Nanobody mutations against a bacterial eL8/eL30/eS12/Gadd45 domain protein

The starting design is a 125-residue nanobody that sits with its CDR2, CDR3 and framework across a strand and a helix of the target, a bacterial protein containing a ribosomal protein eL8/eL30/eS12/Gadd45 domain. All structures and binding effects here are computed, not measured, and may be mistaken.

Target: MMGNQRISALRILGLAKRAGAVAAGTGSVRRAIQEGEALLILMAEDASSVQMNKIRNTNDDESIPRVTLGDRATLGSALGMAELSAVAVTRSSFADRLVEELLGSQGGCSTNALEA

Starting design: EVQLLESGGGEVQPGGSLRLSCAASGFEISSYAVSWYRQAPGKQREWVSTIAVKDNTFYAESVKGRFTISRDNAKNTLYLQMSSLRAEDTAVYYCAKFKGEGTISVDEGDLEFYWGQGTLVTVKP

Numbering is sequential along each chain and follows no antibody scheme. Binder I104 pairs its backbone with target R66 and T68 on the strand, while binder W47 covers target V99, E100 and G104 on the helix. Binder F58 lies among target L39, P65, A95 and V99, and binder K64 and D107 form salt bridges with target D96 and R6, respectively. All mutations are in the binder, and each design is made from and compared with the parent, the best design so far.

Design 1 changes G to N at position 102, D to S at 107 and E to K at 112, and predicted affinity is about the same. In CDR3, N102 rests against target E62, which glycine only grazed, and S107 trades the salt bridge to target R6 for a backbone hydrogen bond. Position 112 stays free of steady contacts. The starting design remains the parent.

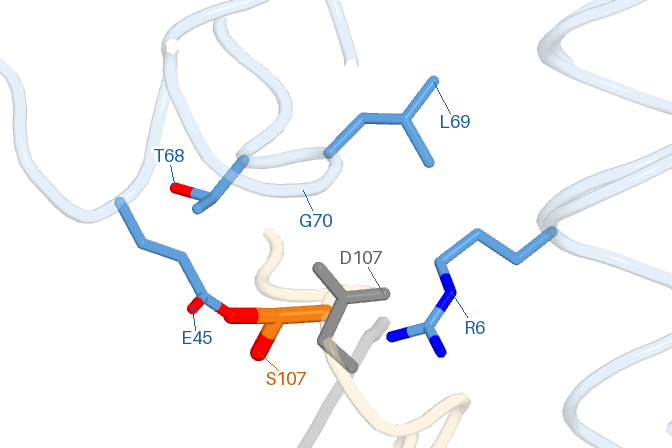
D to S at position 107 near target R6, E45 and T68, with the old side chain gray, the new one orange and target residues blue. These views use one predicted model apiece and draw its polar contacts as dashes; the text goes by what most predictions agree on, which may be fewer bonds.

Design 2, with T to E at position 57, F to I at 58 and G to H at 102, is far less likely to bind, by the model. It cannot be placed reliably, so its contacts are unknown. T57 and G102 hardly met the target, making loss of the F58 ring in CDR2 the likeliest cause.

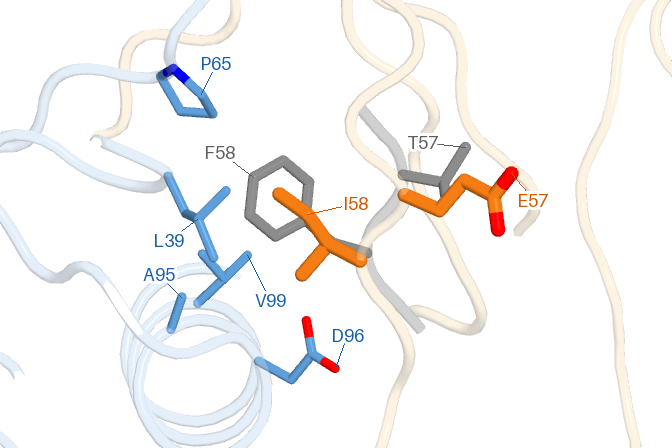
F to I at position 58 and T to E at 57, with target L39, P65, D96 and V99.

Design 3 combines N to W at position 56, I to M at 104 and L to Y at 111, and greatly underperforms in silico. The pose shifts, with W56 reaching target L39 and I64, and Y111 adding target Q106. M104 keeps hydrophobic contacts but lacks isoleucine's backbone bonds to target R66 and T68. That lost strand pairing may outweigh the added packing.

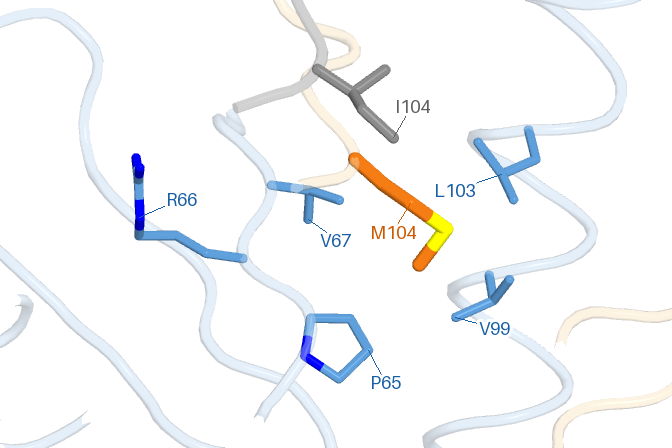
I to M at position 104 near target R66, V67 and L103, with the old binder overlaid on the new pose.

Design 4 changes only F to W at position 58, and predicted affinity is far lower. No dependable pose emerges. Tryptophan is also aromatic, but may be too bulky for phenylalanine's place between target P65, A95 and V99.

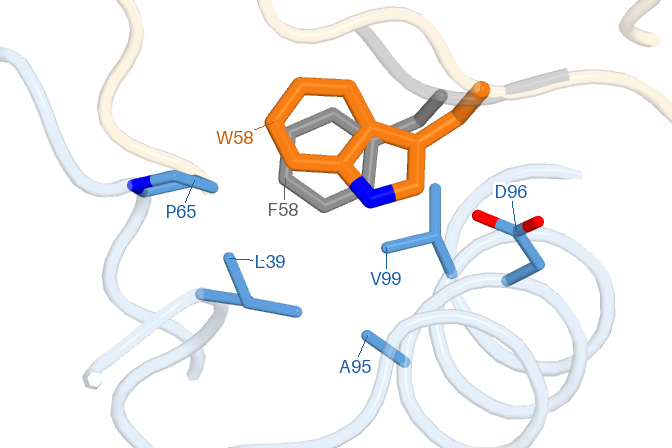
F to W at position 58, with target L39, P65, A95 and V99.

Design 5, F to G at position 58, is predicted to destabilize the complex greatly. Its placement is also uncertain. Glycine removes the side chain, presumably leaving this hydrophobic patch of the target uncovered.

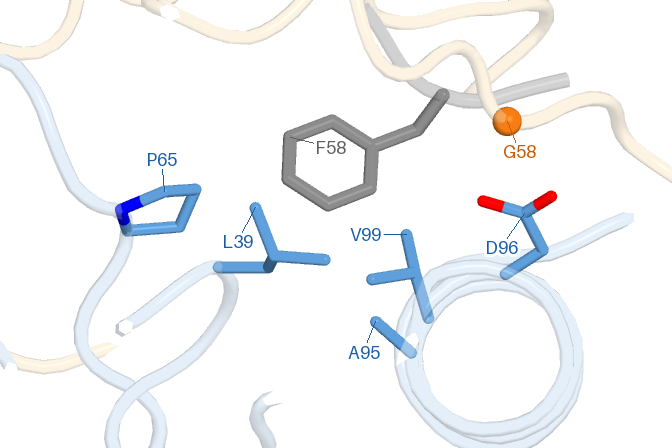
F to G at position 58, with target L39, P65, A95 and V99.

Design 6 carries D to S at position 107, E to D at 108 and D to T at 110, and performs much like the parent in silico. The salt bridge to target R6 disappears, binder D108 lies near the like-charged target E45, and position 110 still has no steady partner. The bridge appears dispensable.

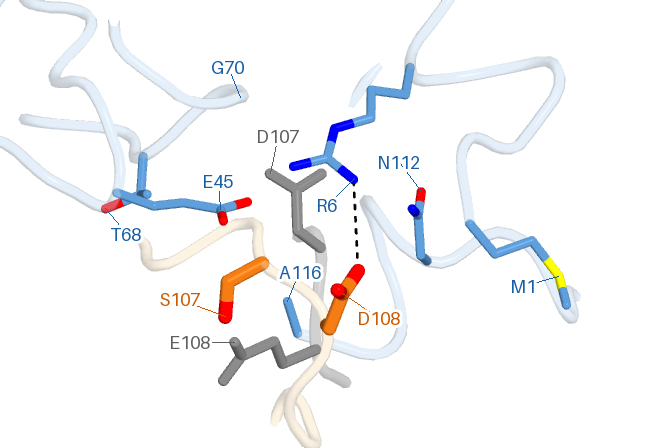
D to S at position 107 and E to D at 108, near target R6, E45 and T68.

In design 7, K to G at position 54, D to P at 107 and D to T at 110 leave predicted affinity essentially unchanged. G54 only brushes target S63, where lysine packed, P107 holds no steady contact, and F58 loses target L39. These contacts seem to contribute little.

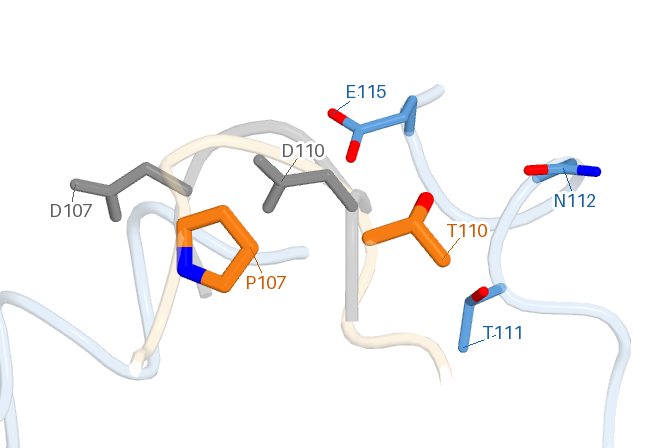
D to P at position 107 and D to T at 110, with target T111, N112 and E115 and the old binder overlaid on the new pose.

Design 8, D to N at position 107, is about level with the parent by the score. A hydrogen bond to target R6 replaces the salt bridge. As the side chains are similar in shape, the charge seems unnecessary, perhaps because target E45 repels it while target R6 attracts it.

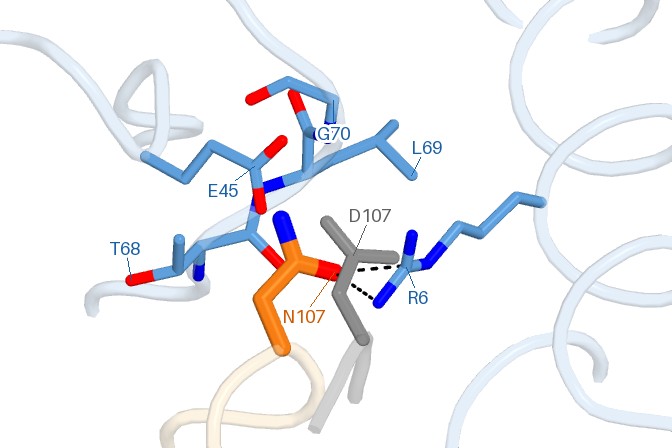
D to N at position 107, with target R6, E45 and T68.

Design 9 brings together F to W at position 58, G to E at 102 and D to N at 110, and is far inferior by the score. There is no trustworthy pose to inspect, but W58 alone caused a large drop in design 4 and could explain this one.

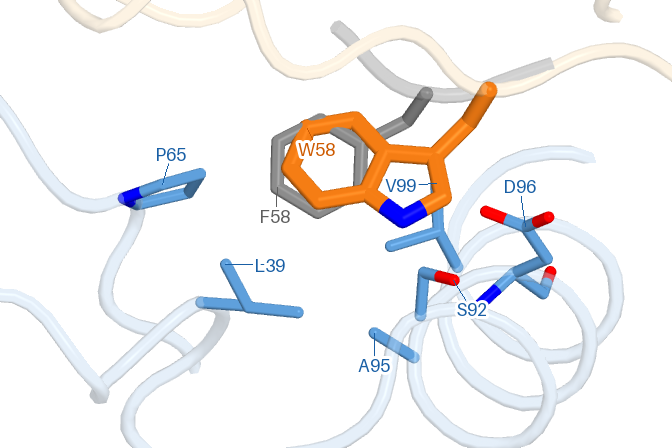
F to W at position 58, with target P65, S92, A95 and V99.

With F to I at position 58, L to V at 111 and E to D at 112, design 10 has much lower predicted affinity. Its contacts cannot be assigned. It shares I58 with design 2, suggesting that a branched aliphatic side chain cannot replace the flat ring against target P65 and V99.

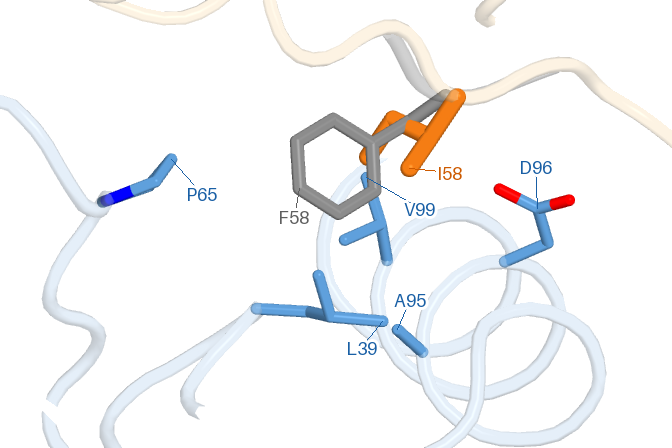
F to I at position 58 near target P65, A95 and V99, with the variant overlaid on the parent's pose.

Design 11 changes V to Q at position 53, G to V at 109 and L to F at 111, and underperforms in silico. Q53 keeps target S63 and adds a hydrogen bond to the backbone of target E62, while V109 finds no partner. The pose shifts, and F111 lacks leucine's contact with target L103, a plausible source of the loss.

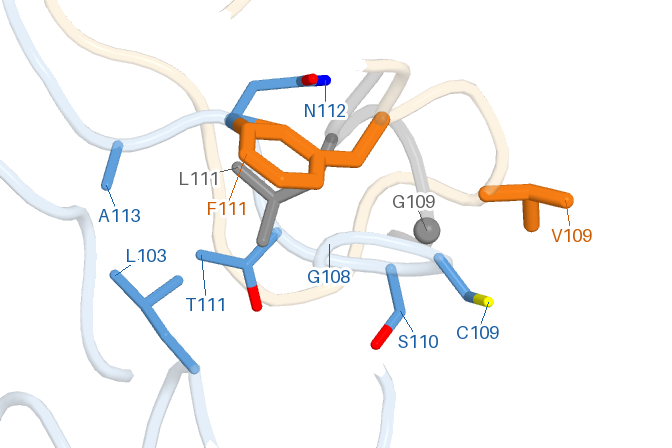
L to F at position 111 and G to V at 109, with target L103, G108 and C109.

Design 12 changes N to I at position 56, V to F at 106 and L to V at 111, and outperforms the parent in silico. I56 settles against target I64, which asparagine only skimmed. F106 covers target V67 and L103 where valine met target L102, and position 111 moves from target L103 to Q106. Better hydrophobic coverage is a likely reason, though no mutation is isolated. All three carry forward in the new parent.

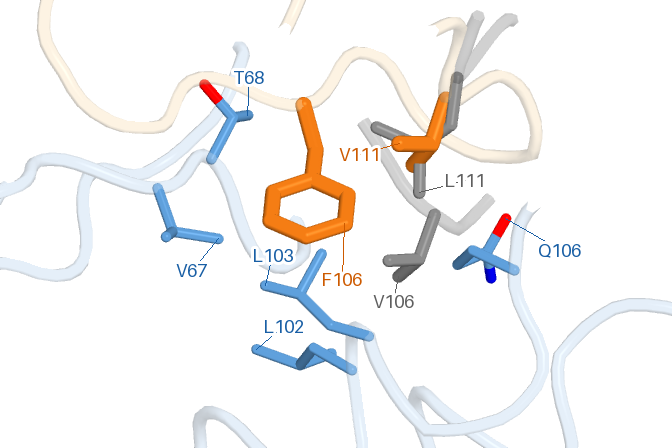
V to F at position 106 and L to V at 111, near target V67, L103 and Q106, with the old binder overlaid on the new pose.

Design 13, Y to P at position 59, is predicted to destabilize the complex. This CDR2 position still touches target D96 but loses its backbone hydrogen bond to it, probably because proline has no amide hydrogen to donate.

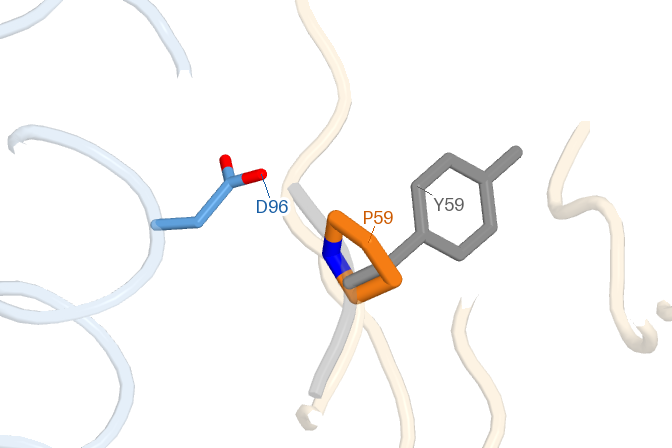
Y to P at position 59, beside target D96.

Design 14 has I to D at position 56, F to N at 106 and V to H at 111, and by the model it is much less likely to bind. No reliable pose is found. Polar side chains replace those that lay against target I64, V67, L103 and Q106, which probably suits this largely hydrophobic surface poorly.

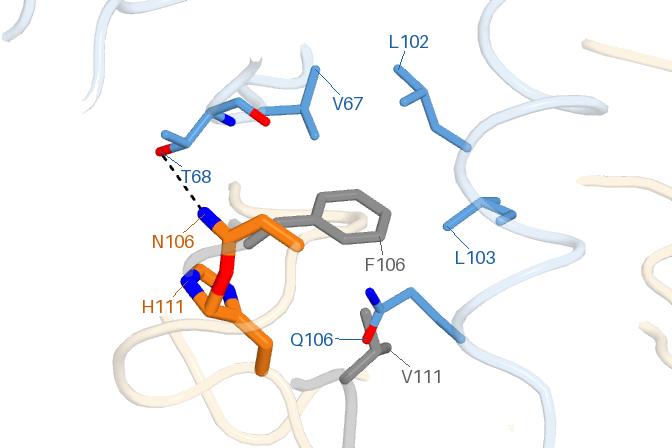
F to N at position 106 and V to H at 111, with target V67, L103 and Q106.

Design 15 combines F to E at position 58, S to D at 105 and F to I at 106, and its predicted affinity is far lower. The pose is again unresolved. A carboxylate replacing the ring against target P65, A95 and V99 is the main suspect, although the CDR3 mutations may contribute.

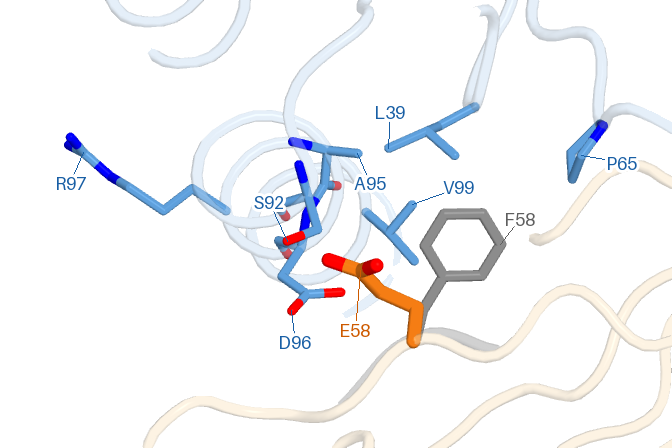
F to E at position 58 near target P65, A95, D96 and V99, with the variant overlaid on the parent's pose.

Design 16, with E to T at position 28, I to F at 29 and A to L at 33, is superior by the score. None of these CDR1 positions had a steady contact before, and now L33 reaches target P65. The pose shifts, and binder V53 and E108 release target S63 and R6, respectively. The longer leucine may explain the gain, but T28 and F29 could act through loop shape. This design becomes the parent.

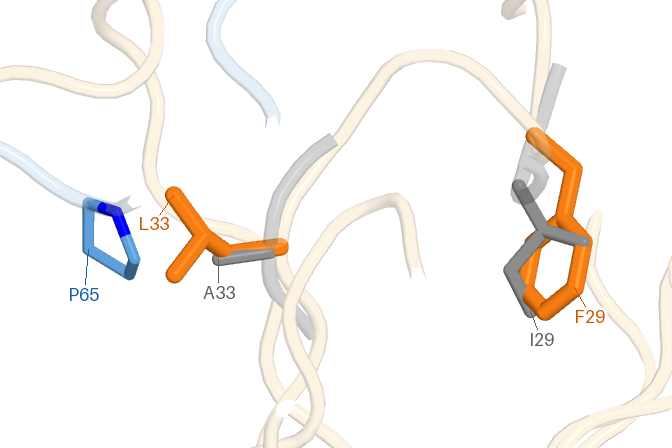
A to L at position 33 and I to F at 29, with target P65.

Design 17, D to T at position 110, is about as likely to bind as the parent, by the model. Neither side chain engages the target steadily, and the mutation is not kept.

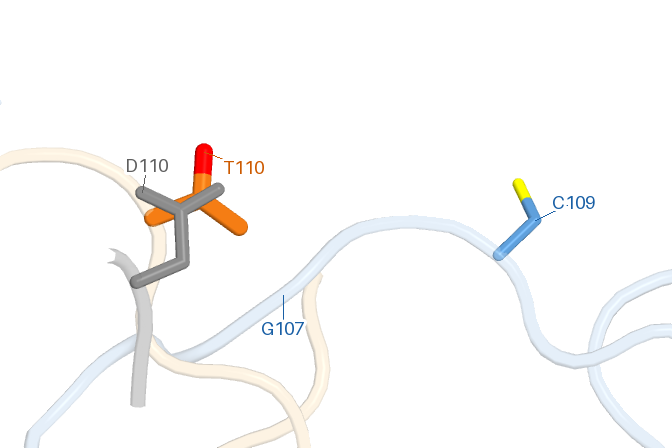
D to T at position 110, with target G107 and C109.

Design 18 changes G to N at position 102, and predicted affinity is higher. Where glycine had no lasting contact, N102 lies against target E62, hydrogen-bonds to the backbone of target E62 and I64, and pairs its own backbone with target R66. Binder V53, F98 and F106 also gain target E62, L103 and R6, respectively. The same mutation made none of those hydrogen bonds in design 1, so its benefit probably depends on the surrounding sequence and pose. It is kept.

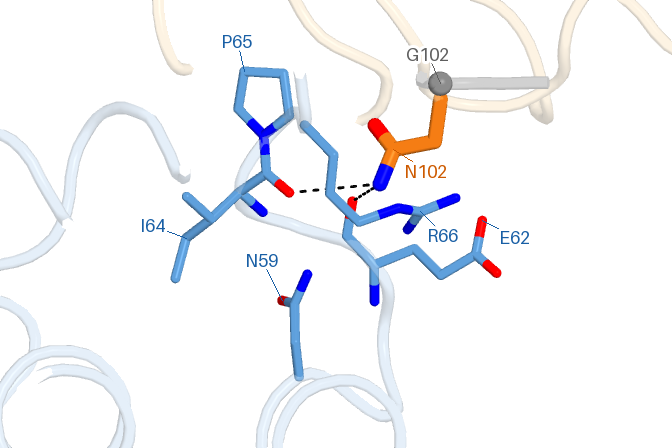
G to N at position 102, with target E62, I64 and R66.

Design 18 is the best overall, with far higher predicted affinity than the start and a confidently modelled interface. It carries T28, F29, L33, I56, N102, F106 and V111.

Final design: EVQLLESGGGEVQPGGSLRLSCAASGFTFSSYLVSWYRQAPGKQREWVSTIAVKDITFYAESVKGRFTISRDNAKNTLYLQMSSLRAEDTAVYYCAKFKGENTISFDEGDVEFYWGQGTLVTVKP

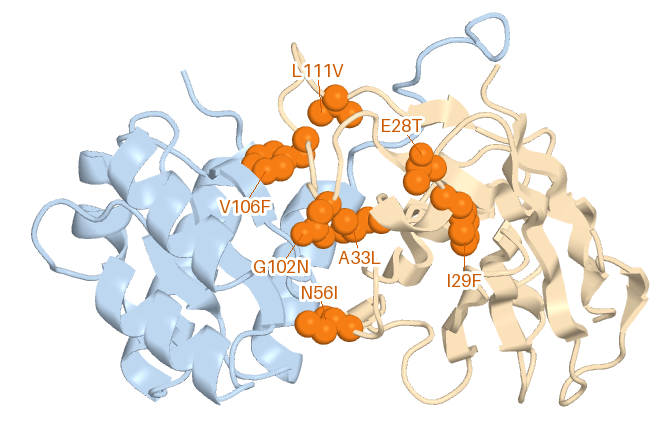
The final complex, with the target pale blue, the binder pale orange and side chains that differ from the start as orange spheres.

The predictions favor a binder that covers target I64, P65, V67, V99 and L103 with hydrophobic side chains of suitable size. Phenylalanine at binder position 58 is the clearest preference, since every design replacing it falls sharply. Around it sit binder W47, L33, I56, F106 and V111, though the evidence for the last four comes from combined mutations. The favored polar contacts involve backbone: binder I104 pairs with the target strand, N102 bonds to that strand and the loop before it, and the backbone at position 59 bonds to target D96.

The predictions argue against changing F58, placing proline at 59, making 56, 106 and 111 polar together, or adding bulk at the expense of the strand pairing at 104. Both designs with F or Y at binder position 111 also fall, though alongside other mutations. Charge at binder positions 107 and 110 appears to matter little.